Q: The target is fatty acid-binding protein from Schistosomatidae: MSSFLGKWKLSETHNFDAVMSKLGVSWPIRQMGNTVTPTVTFTMDGDTMTMLTESTFKNLSVTFKFGEEFDEKTSDGRNVKSVVTKDSESKITQTQKDAKNTTVIVREIVGDTMKTTVTVDDVTAIRNYKRL

The starting binder is a nanobody, numbered sequentially along its chain: EVQLVESGGGLVQPGGSLRLSCAASGFTFSTLLMSWVRQAPGKGLEWVATISPKSNQTDYVDSVQGRFTISRDNAKKSLYLQMNSLRAEDTAVYYCARHDDEDFFGNPDDVKRGQGTLVTVSS

Backbone model:
Amino acid sequence: MSSFLGKWKLSETHNFDAVMSKLGVSWPIRQMGNTVTPTVTFTMDGDTMTMLTESTFKNLSVTFKFGEEFDEKTSDGRNVKSVVTKDSESKITQTQKDAKNTTVIVREIVGDTMKTTVTVDDVTAIRNYKRL
Amino acid sequence: EVQLVESGGGLVQPGGSLRLSCAASGFTFSTLLMSWVRQAPGKGLEWVATISPKSNQTDYVDSVQGRFTISRDNAKKSLYLQMNSLRAEDTAVYYCARHDDEDFFGNPDDVKRGQGTLVTVSS
Repeated sequence: MSSFLGKWKLSETHNFDAVMSKLGVSWPIRQMGNTVTPTVTFTMDGDTMTMLTESTFKNLSVTFKFGEEFDEKTSDGRNVKSVVTKDSESKITQTQKDAKNTTVIVREIVGDTMKTTVTVDDVTAIRNYKRL
Repeated sequence: EVQLVESGGGLVQPGGSLRLSCAASGFTFSTLLMSWVRQAPGKGLEWVATISPKSNQTDYVDSVQGRFTISRDNAKKSLYLQMNSLRAEDTAVYYCARHDDEDFFGNPDDVKRGQGTLVTVSS
């Protein structure tokens, strides 16, 4: 997990508007989501990981243990049940579920890049971050 | 009680300018994303512009980009739309709309908005 720790800046985004549309996110919120370049900070205290997302639109913090379900309010306003699984020391998968949708977020560290995909149904966005 | 009151509409010639205002009350204005929405005669509602709580991000529909400027004054709980180089197709009722986490979904018909102010662009 040490490869995730630290601060990351969004550097590349593809098809994110399509994912937000699939989730039913309104035009004004999609405009904010398409234009902001958030930073993500991972910290760890024991077996508990905290992911802090910061942007000019909204700041969010989630704290979790791997494999344990937690409640999450997403940046786009969904109330979801989330589980983060450890696929490897450099790859994690977050599954978010509510009554309408399942969103799968895969994060993988490759060098100084955190490769991120966000999938809802048959729609996938790429959102890659660079280490700061 | 949540209230949004739009003003500043009127009749203007093509190429003219108007400044719309929206007075907000009954909620914490400074923490919410705010938007302008318009409805042309016989048409559905259209998003026009949106502004972040701290005014550090603004976005516009393509048809008004470069002509309209959204702004806010958090101390006065007021939202503004400066409309320059007005065209006949800008004729519409303009609404001030607020967003909270519960209003992030759906189309503009479902957003909390005021009574509107009419802008007519005609020679």

A: All structures and binding effects here are computational predictions, not experimental measurements.

Q: Is it true, as my colleague thinks, that the binder's T50N+Q57Y mutant binds more poorly than the starting design?

A: Yes, it is predicted to bind more poorly. Both substitutions lie in CDR2, but neither design has a reliable placement on the target, so contacts cannot explain the difference. The starting design remains the incumbent.

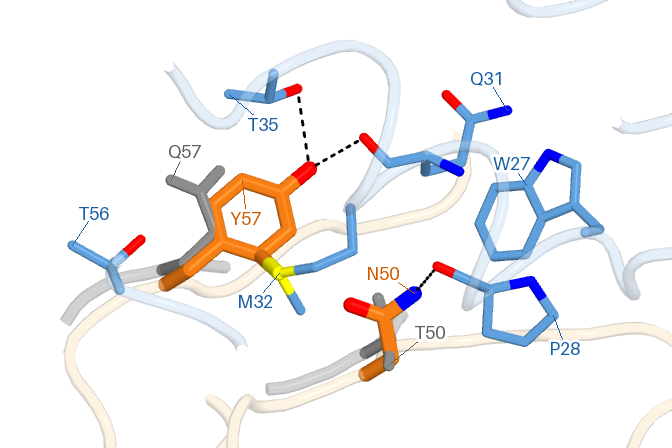
T50N+Q57Y with target W27, M32 and T35, old side chains in gray, new ones in orange and target residues in blue. Throughout, dashed lines are the polar contacts of just the one model drawn; a bond that most other predictions lack is treated as absent in the text.

Q: Give me a call on L33S+T50I+Q57S: keep, cut, or indifferent?

A: Cut; predicted binding worsens. Small polar serines enter CDR1 and CDR2, while position 50 becomes more hydrophobic. The binder still finds no dependable pose, leaving the cause open.

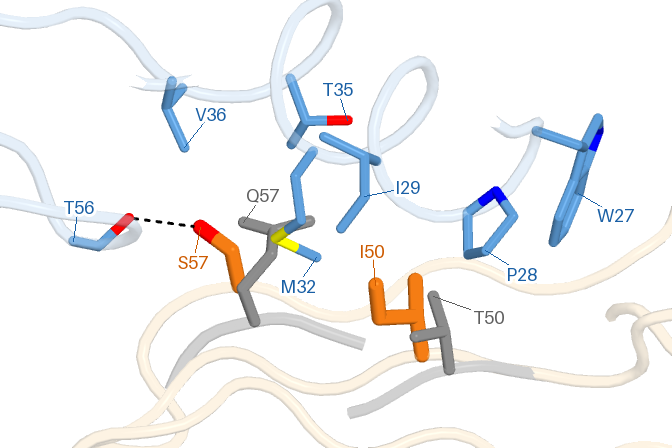
T50I and Q57S with target W27, P28, M32 and T35.

Q: Does Q57I reduce the binder's affinity for the target?

A: No, it raises predicted affinity greatly and becomes the incumbent. The binder now adopts a defined pose, with I57 against M32 and T35 on a target helix. A branched aliphatic side chain probably suits that methionine surface better than polar glutamine does.

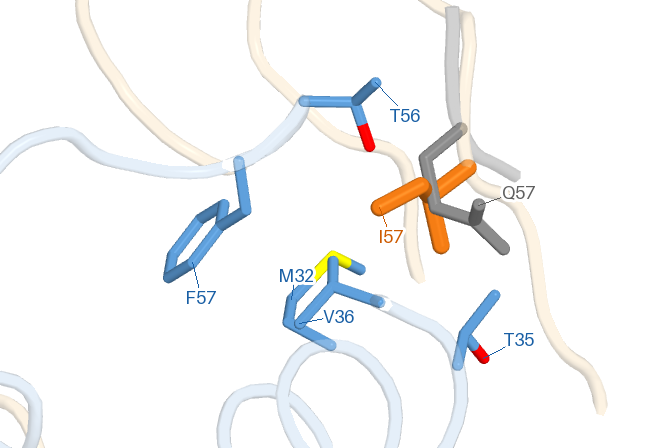
Q57I with target M32, T35 and V36.

Q: Identify the impact of G106E on binding strength.

A: Predicted binding strength decreases sharply, so glycine stays. In CDR3, G106 only grazes target G24 and S26, yet with glutamate the pose becomes uncertain. The loop may have trouble accommodating a long, charged side chain here.

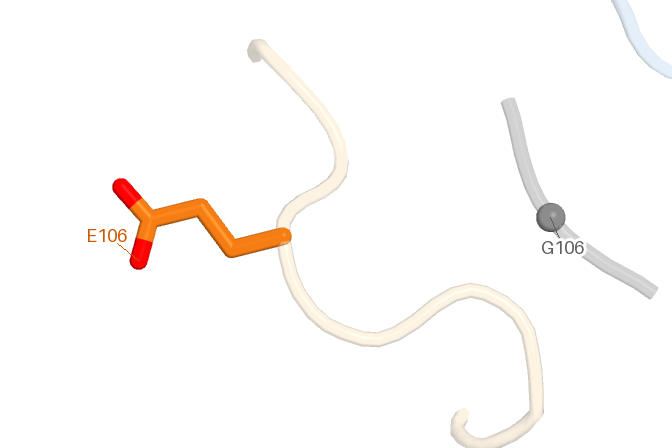
G106E laid onto the incumbent's pose, with no target residue close enough to draw.

Q: Does L33K+D101Y confer improved recognition of the target?

A: No, modelled recognition is far worse, with no reliable pose. In the incumbent, L33 rests against target P28, M32 and F57, while D101 merely brushes target K58 and K73. Putting a charge into that hydrophobic patch is a plausible cost, though the substitutions are not separated.

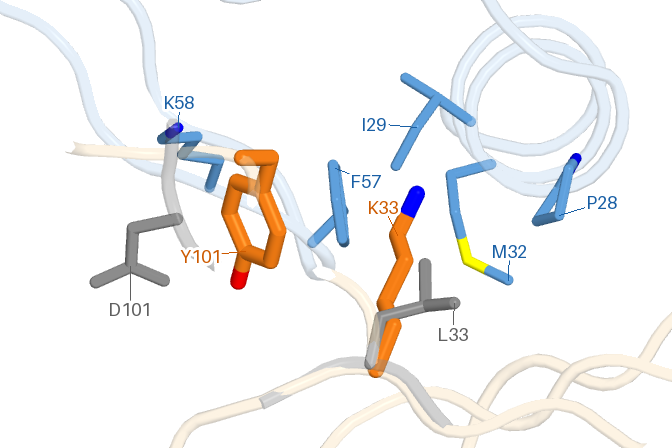
L33K+D101Y laid onto the incumbent's pose, with target P28, M32, F57 and K58.

Q: Is my colleague right that E102P binds more poorly than the incumbent?

A: Yes, far more poorly in the predictions. Binder E102 forms a salt bridge with target K73, and the mutant has no trustworthy pose. Proline both removes the charge and restricts the CDR3 backbone, and either could matter.

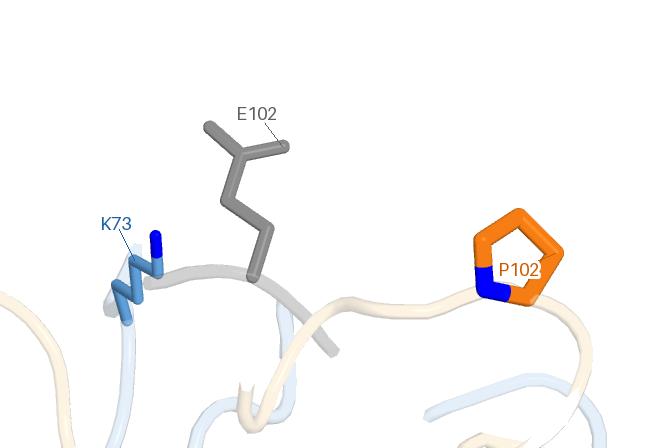
E102P laid onto the incumbent's pose, with target K73.

Q: What is your call on H99M+F104Y+F105D: keep, cut, or indifferent?

A: Cut; predicted binding worsens greatly. In the incumbent's CDR3, H99 meets target P28, F104 hydrogen-bonds through its backbone to target S26 and lies against I29, D76 and G77, and F105 covers target G24, V25 and D76 to R78. The mutant cannot be placed reliably, and no single substitution can be blamed.

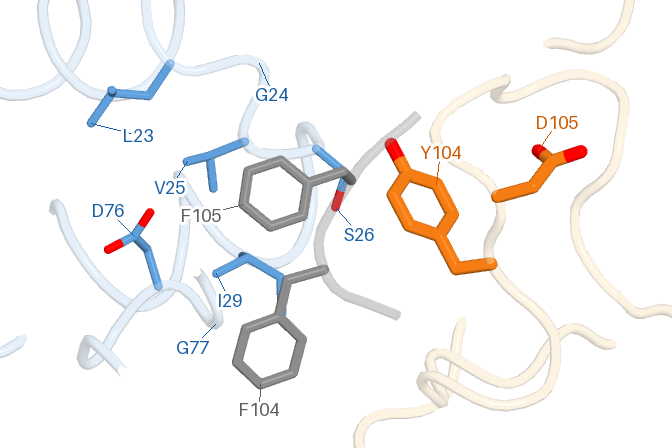
F104Y and F105D laid onto the incumbent's pose, with target G24, S26, I29 and D76.

Q: Does H99I+F104Y reduce affinity?

A: No, it raises predicted affinity, and both substitutions carry forward. Binder I99 keeps the contact with target P28. Y104 retains the phenylalanine's interactions and adds a hydrogen bond to target K58, as its hydroxyl allows. Binder D101 also gains a salt bridge to target K73, and the backbones of binder D103 and G106 bond to target S26 and G24, respectively, while binder S52 leaves target M32. Together, the pair may seat CDR3 more snugly.

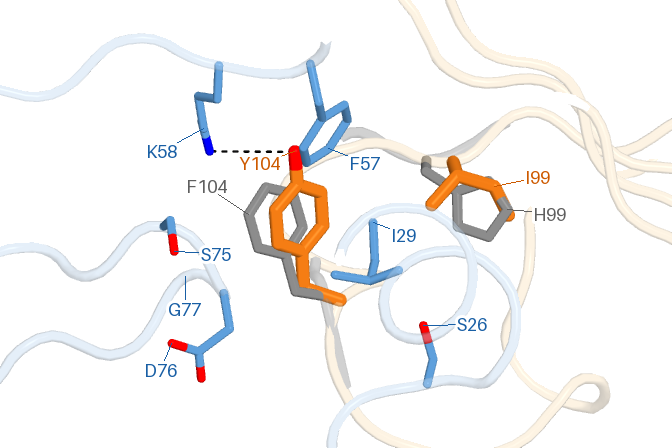
H99I+F104Y with target S26, I29, K58 and D76.

Q: How does I57L+F105T affect binding strength?

A: Computed binding strength decreases, so the incumbent stands. Binder L57 keeps target M32 but trades T35 for V36, T56 and F57. T105 only skims target G24, V25 and S26, where phenylalanine packs against G24, V25, G77 and R78. Binder V61 also loses target W27, although binder I99 gains target I29. The lost packing may outweigh the gains.

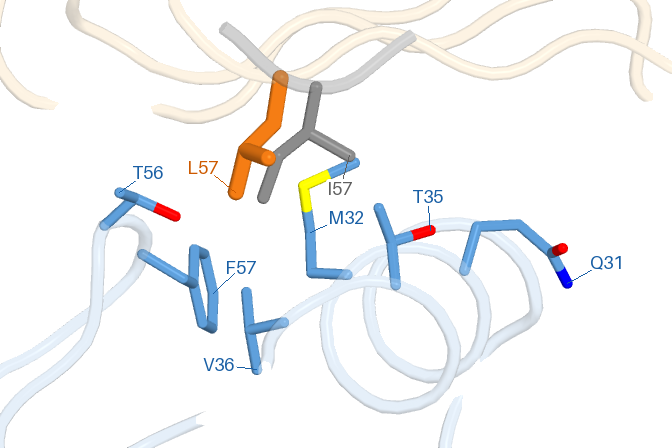
I57L with target M32, T35, V36 and F57.

Q: Does L33I+D109E improve recognition of the target?

A: Yes, predicted recognition improves, making this the incumbent. Binder I33 holds target M32 and F57 but gives up P28, and binder S52 returns to target M32. Position 109 in CDR3 makes no lasting contact with either side chain. These small shifts do not clearly explain the gain.

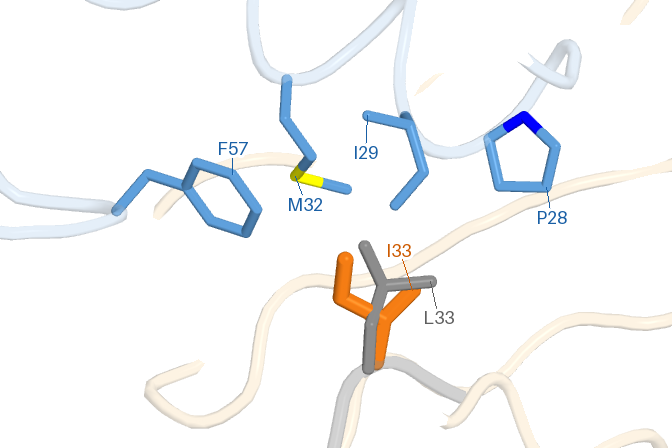
L33I with target P28, I29, M32 and F57.

Q: My colleague thinks D101L+F105D+G106A binds more poorly than the incumbent. Is that true?

A: No, it is predicted to bind more strongly, and all three substitutions are kept. Where binder D101 hardly reaches target K73, leucine nestles against target I29, F57 and K58. D105 exchanges the phenylalanine's broad packing for a salt bridge with target K100. A106 loses the glycine's backbone hydrogen bond to target G24 and just brushes S26.

Binder I33 and I99 also pick up target I29, binder Y104 shifts from target I29 and D76 toward G24, and binder D103 loses its bond to target S26. The new hydrophobic cluster and charge pair plausibly repay those losses.

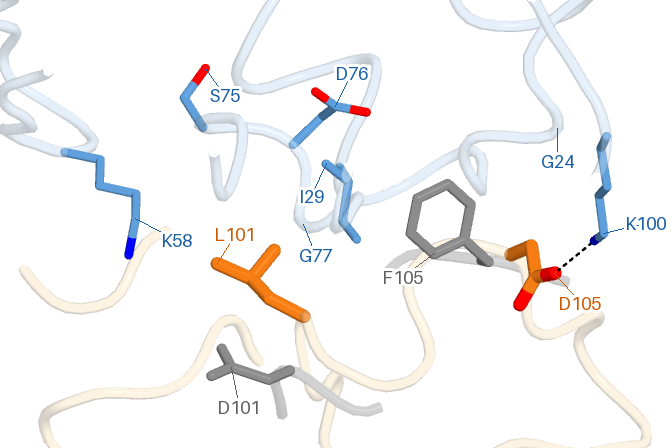
D101L and F105D with target I29, K58 and K100.

Q: Keep, cut, or indifferent on I57M+Y104R?

A: Cut; expected binding worsens greatly. Binder M57 adds target V36 and F57 to M32 and T35. R104 forms a salt bridge with target D76 and bonds to the backbones of L23 and D76, but loses the tyrosine's hydrogen bonds to target S26 and sits beside positively charged R78. Binder I33 and N56 also lose target I29 and T56, respectively. Repulsion and lost anchoring may outweigh the additions.

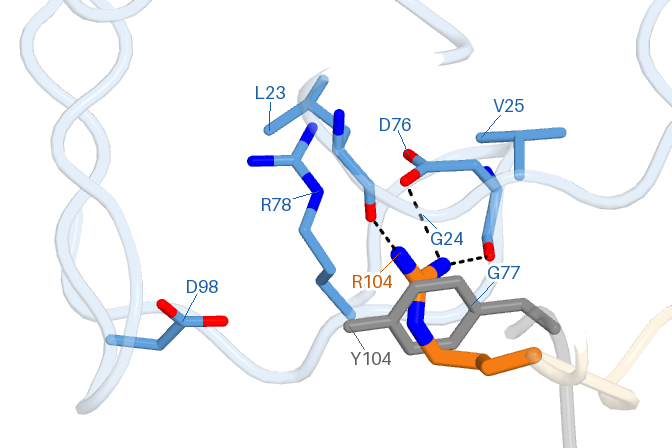
Y104R with target L23, D76 and R78.

Q: Does E102Y lower affinity for the target?

A: Yes, it greatly lowers predicted affinity. Tyrosine still lies against target K73 but cannot form the glutamate's salt bridge, and binder I33 loses target I29. Taken with E102P, this suggests that the negative charge itself matters.

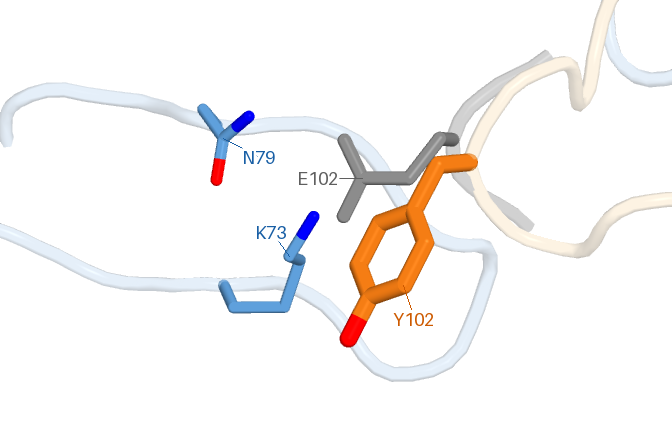
E102Y with target K73 and N79.

Q: Identify the impact of I33L+L101P+D105G on binding strength.

A: Predicted strength falls steeply, and no dependable pose remains. The substitutions alter binder I33 and L101, which share target I29 and F57, and remove the acid paired with target K100. Earlier incumbents tolerate leucine at 33, so the CDR3 changes are likelier causes, with proline and glycine possibly reshaping the loop.

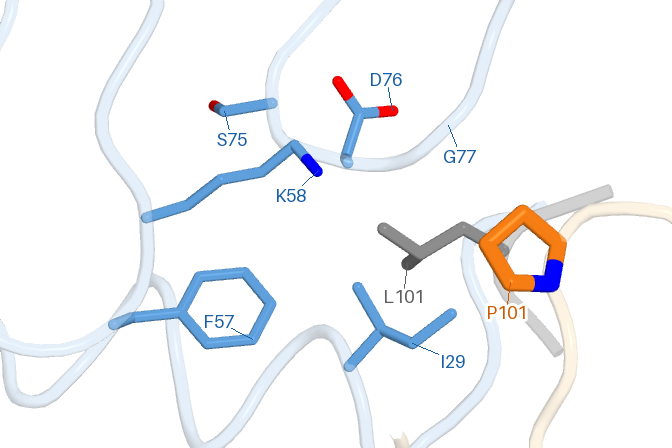
L101P laid onto the incumbent's pose, with target I29, F57 and K58.

Q: Does I99V+Y104N confer improved recognition?

A: No, modelled recognition worsens. Binder V99 keeps target P28 and I29. N104 still hydrogen-bonds to target S26 and touches I29, but lacks the ring's packing against target G24, V25, G77 and R78. Binder L101 gains target D76, while binder D105 loses its bridge to target K100. The aromatic ring may help position its neighbour.

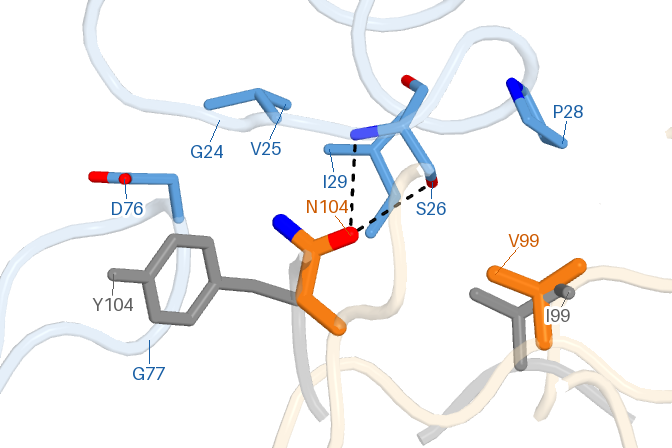
I99V+Y104N with target V25, S26, P28 and I29.

Q: Does Y104R+A106S bind more poorly than the incumbent, as my colleague thinks?

A: Yes, predicted binding is weaker. Binder S106, like alanine, only grazes target S26. R104 again pairs with target D76 beside the like charge of R78, giving up the bonds to S26. Binder N56 switches its hydrogen bond from the backbone of target T56 to its side chain, and binder D105 loses target K100. Arginine seems a poor fit, though it never appears alone.

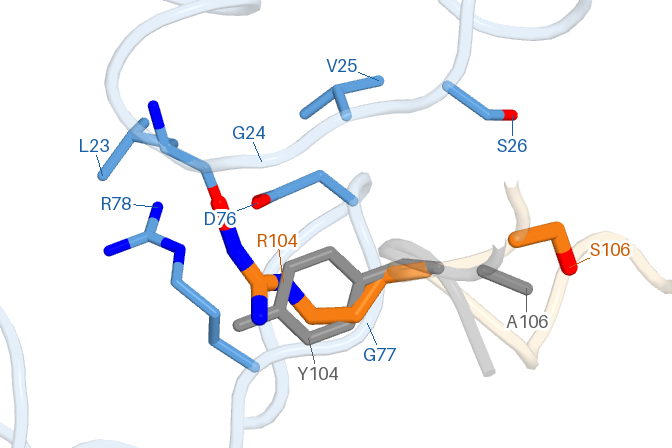
Y104R+A106S with target S26, D76 and R78.

Q: Give me a call on N56G+D105L: keep, cut, or indifferent?

A: Cut; predicted binding is far worse, and the pose becomes uncertain. Glycine replaces the CDR2 asparagine that bonds to the backbone of target T56, and leucine cannot form the salt bridge with target K100. Losing either polar link, or both, could be responsible.

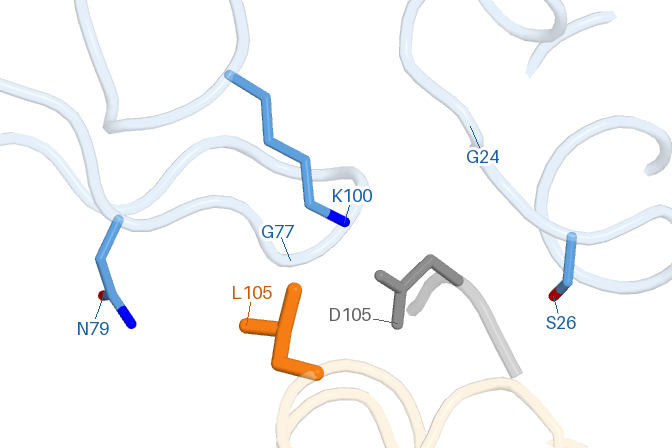
D105L laid onto the incumbent's pose, with target G24, G77 and K100.

Q: Which design comes out best overall?

A: The one carrying L33I+Q57I+H99I+D101L+F104Y+F105D+G106A+D109E, which has a confidently modelled interface and is predicted to bind far better than the start.

Its sequence is: EVQLVESGGGLVQPGGSLRLSCAASGFTFSTLIMSWVRQAPGKGLEWVATISPKSNITDYVDSVQGRFTISRDNAKKSLYLQMNSLRAEDTAVYYCARIDLEDYDANPEDVKRGQGTLVTVSS

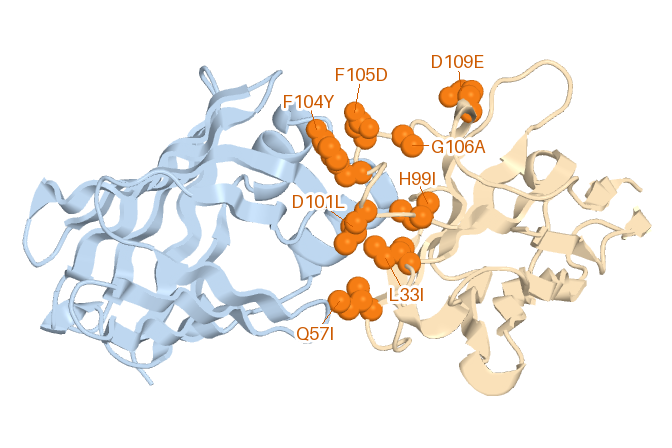
The final complex, with the target pale blue, the binder pale orange and side chains that differ from the start as orange spheres.

Q: What does this target want from a binder?

A: The predictions favor aliphatic side chains against the hydrophobic patch of target P28, I29, M32 and F57. Isoleucine at binder position 57 has the clearest support, while I33, I99 and L101 each arrive in combinations. Binder W47, T50, S52, D59 and V61 extend the packing along the target's helix from W27 to M32.

Around that patch, they favor acids at binder 102 and 105 facing target K73 and K100, although phenylalanine serves at 105 in earlier incumbents. They also favor tyrosine at 104, with its backbone bonded to target S26, and keeping binder N56 within hydrogen-bonding reach of target T56.

They disfavor removing the charge at binder 102 or placing glutamate at 106. On the weaker evidence of combined substitutions, they also disfavor serine or lysine at 33, proline at 101, and arginine or asparagine at 104.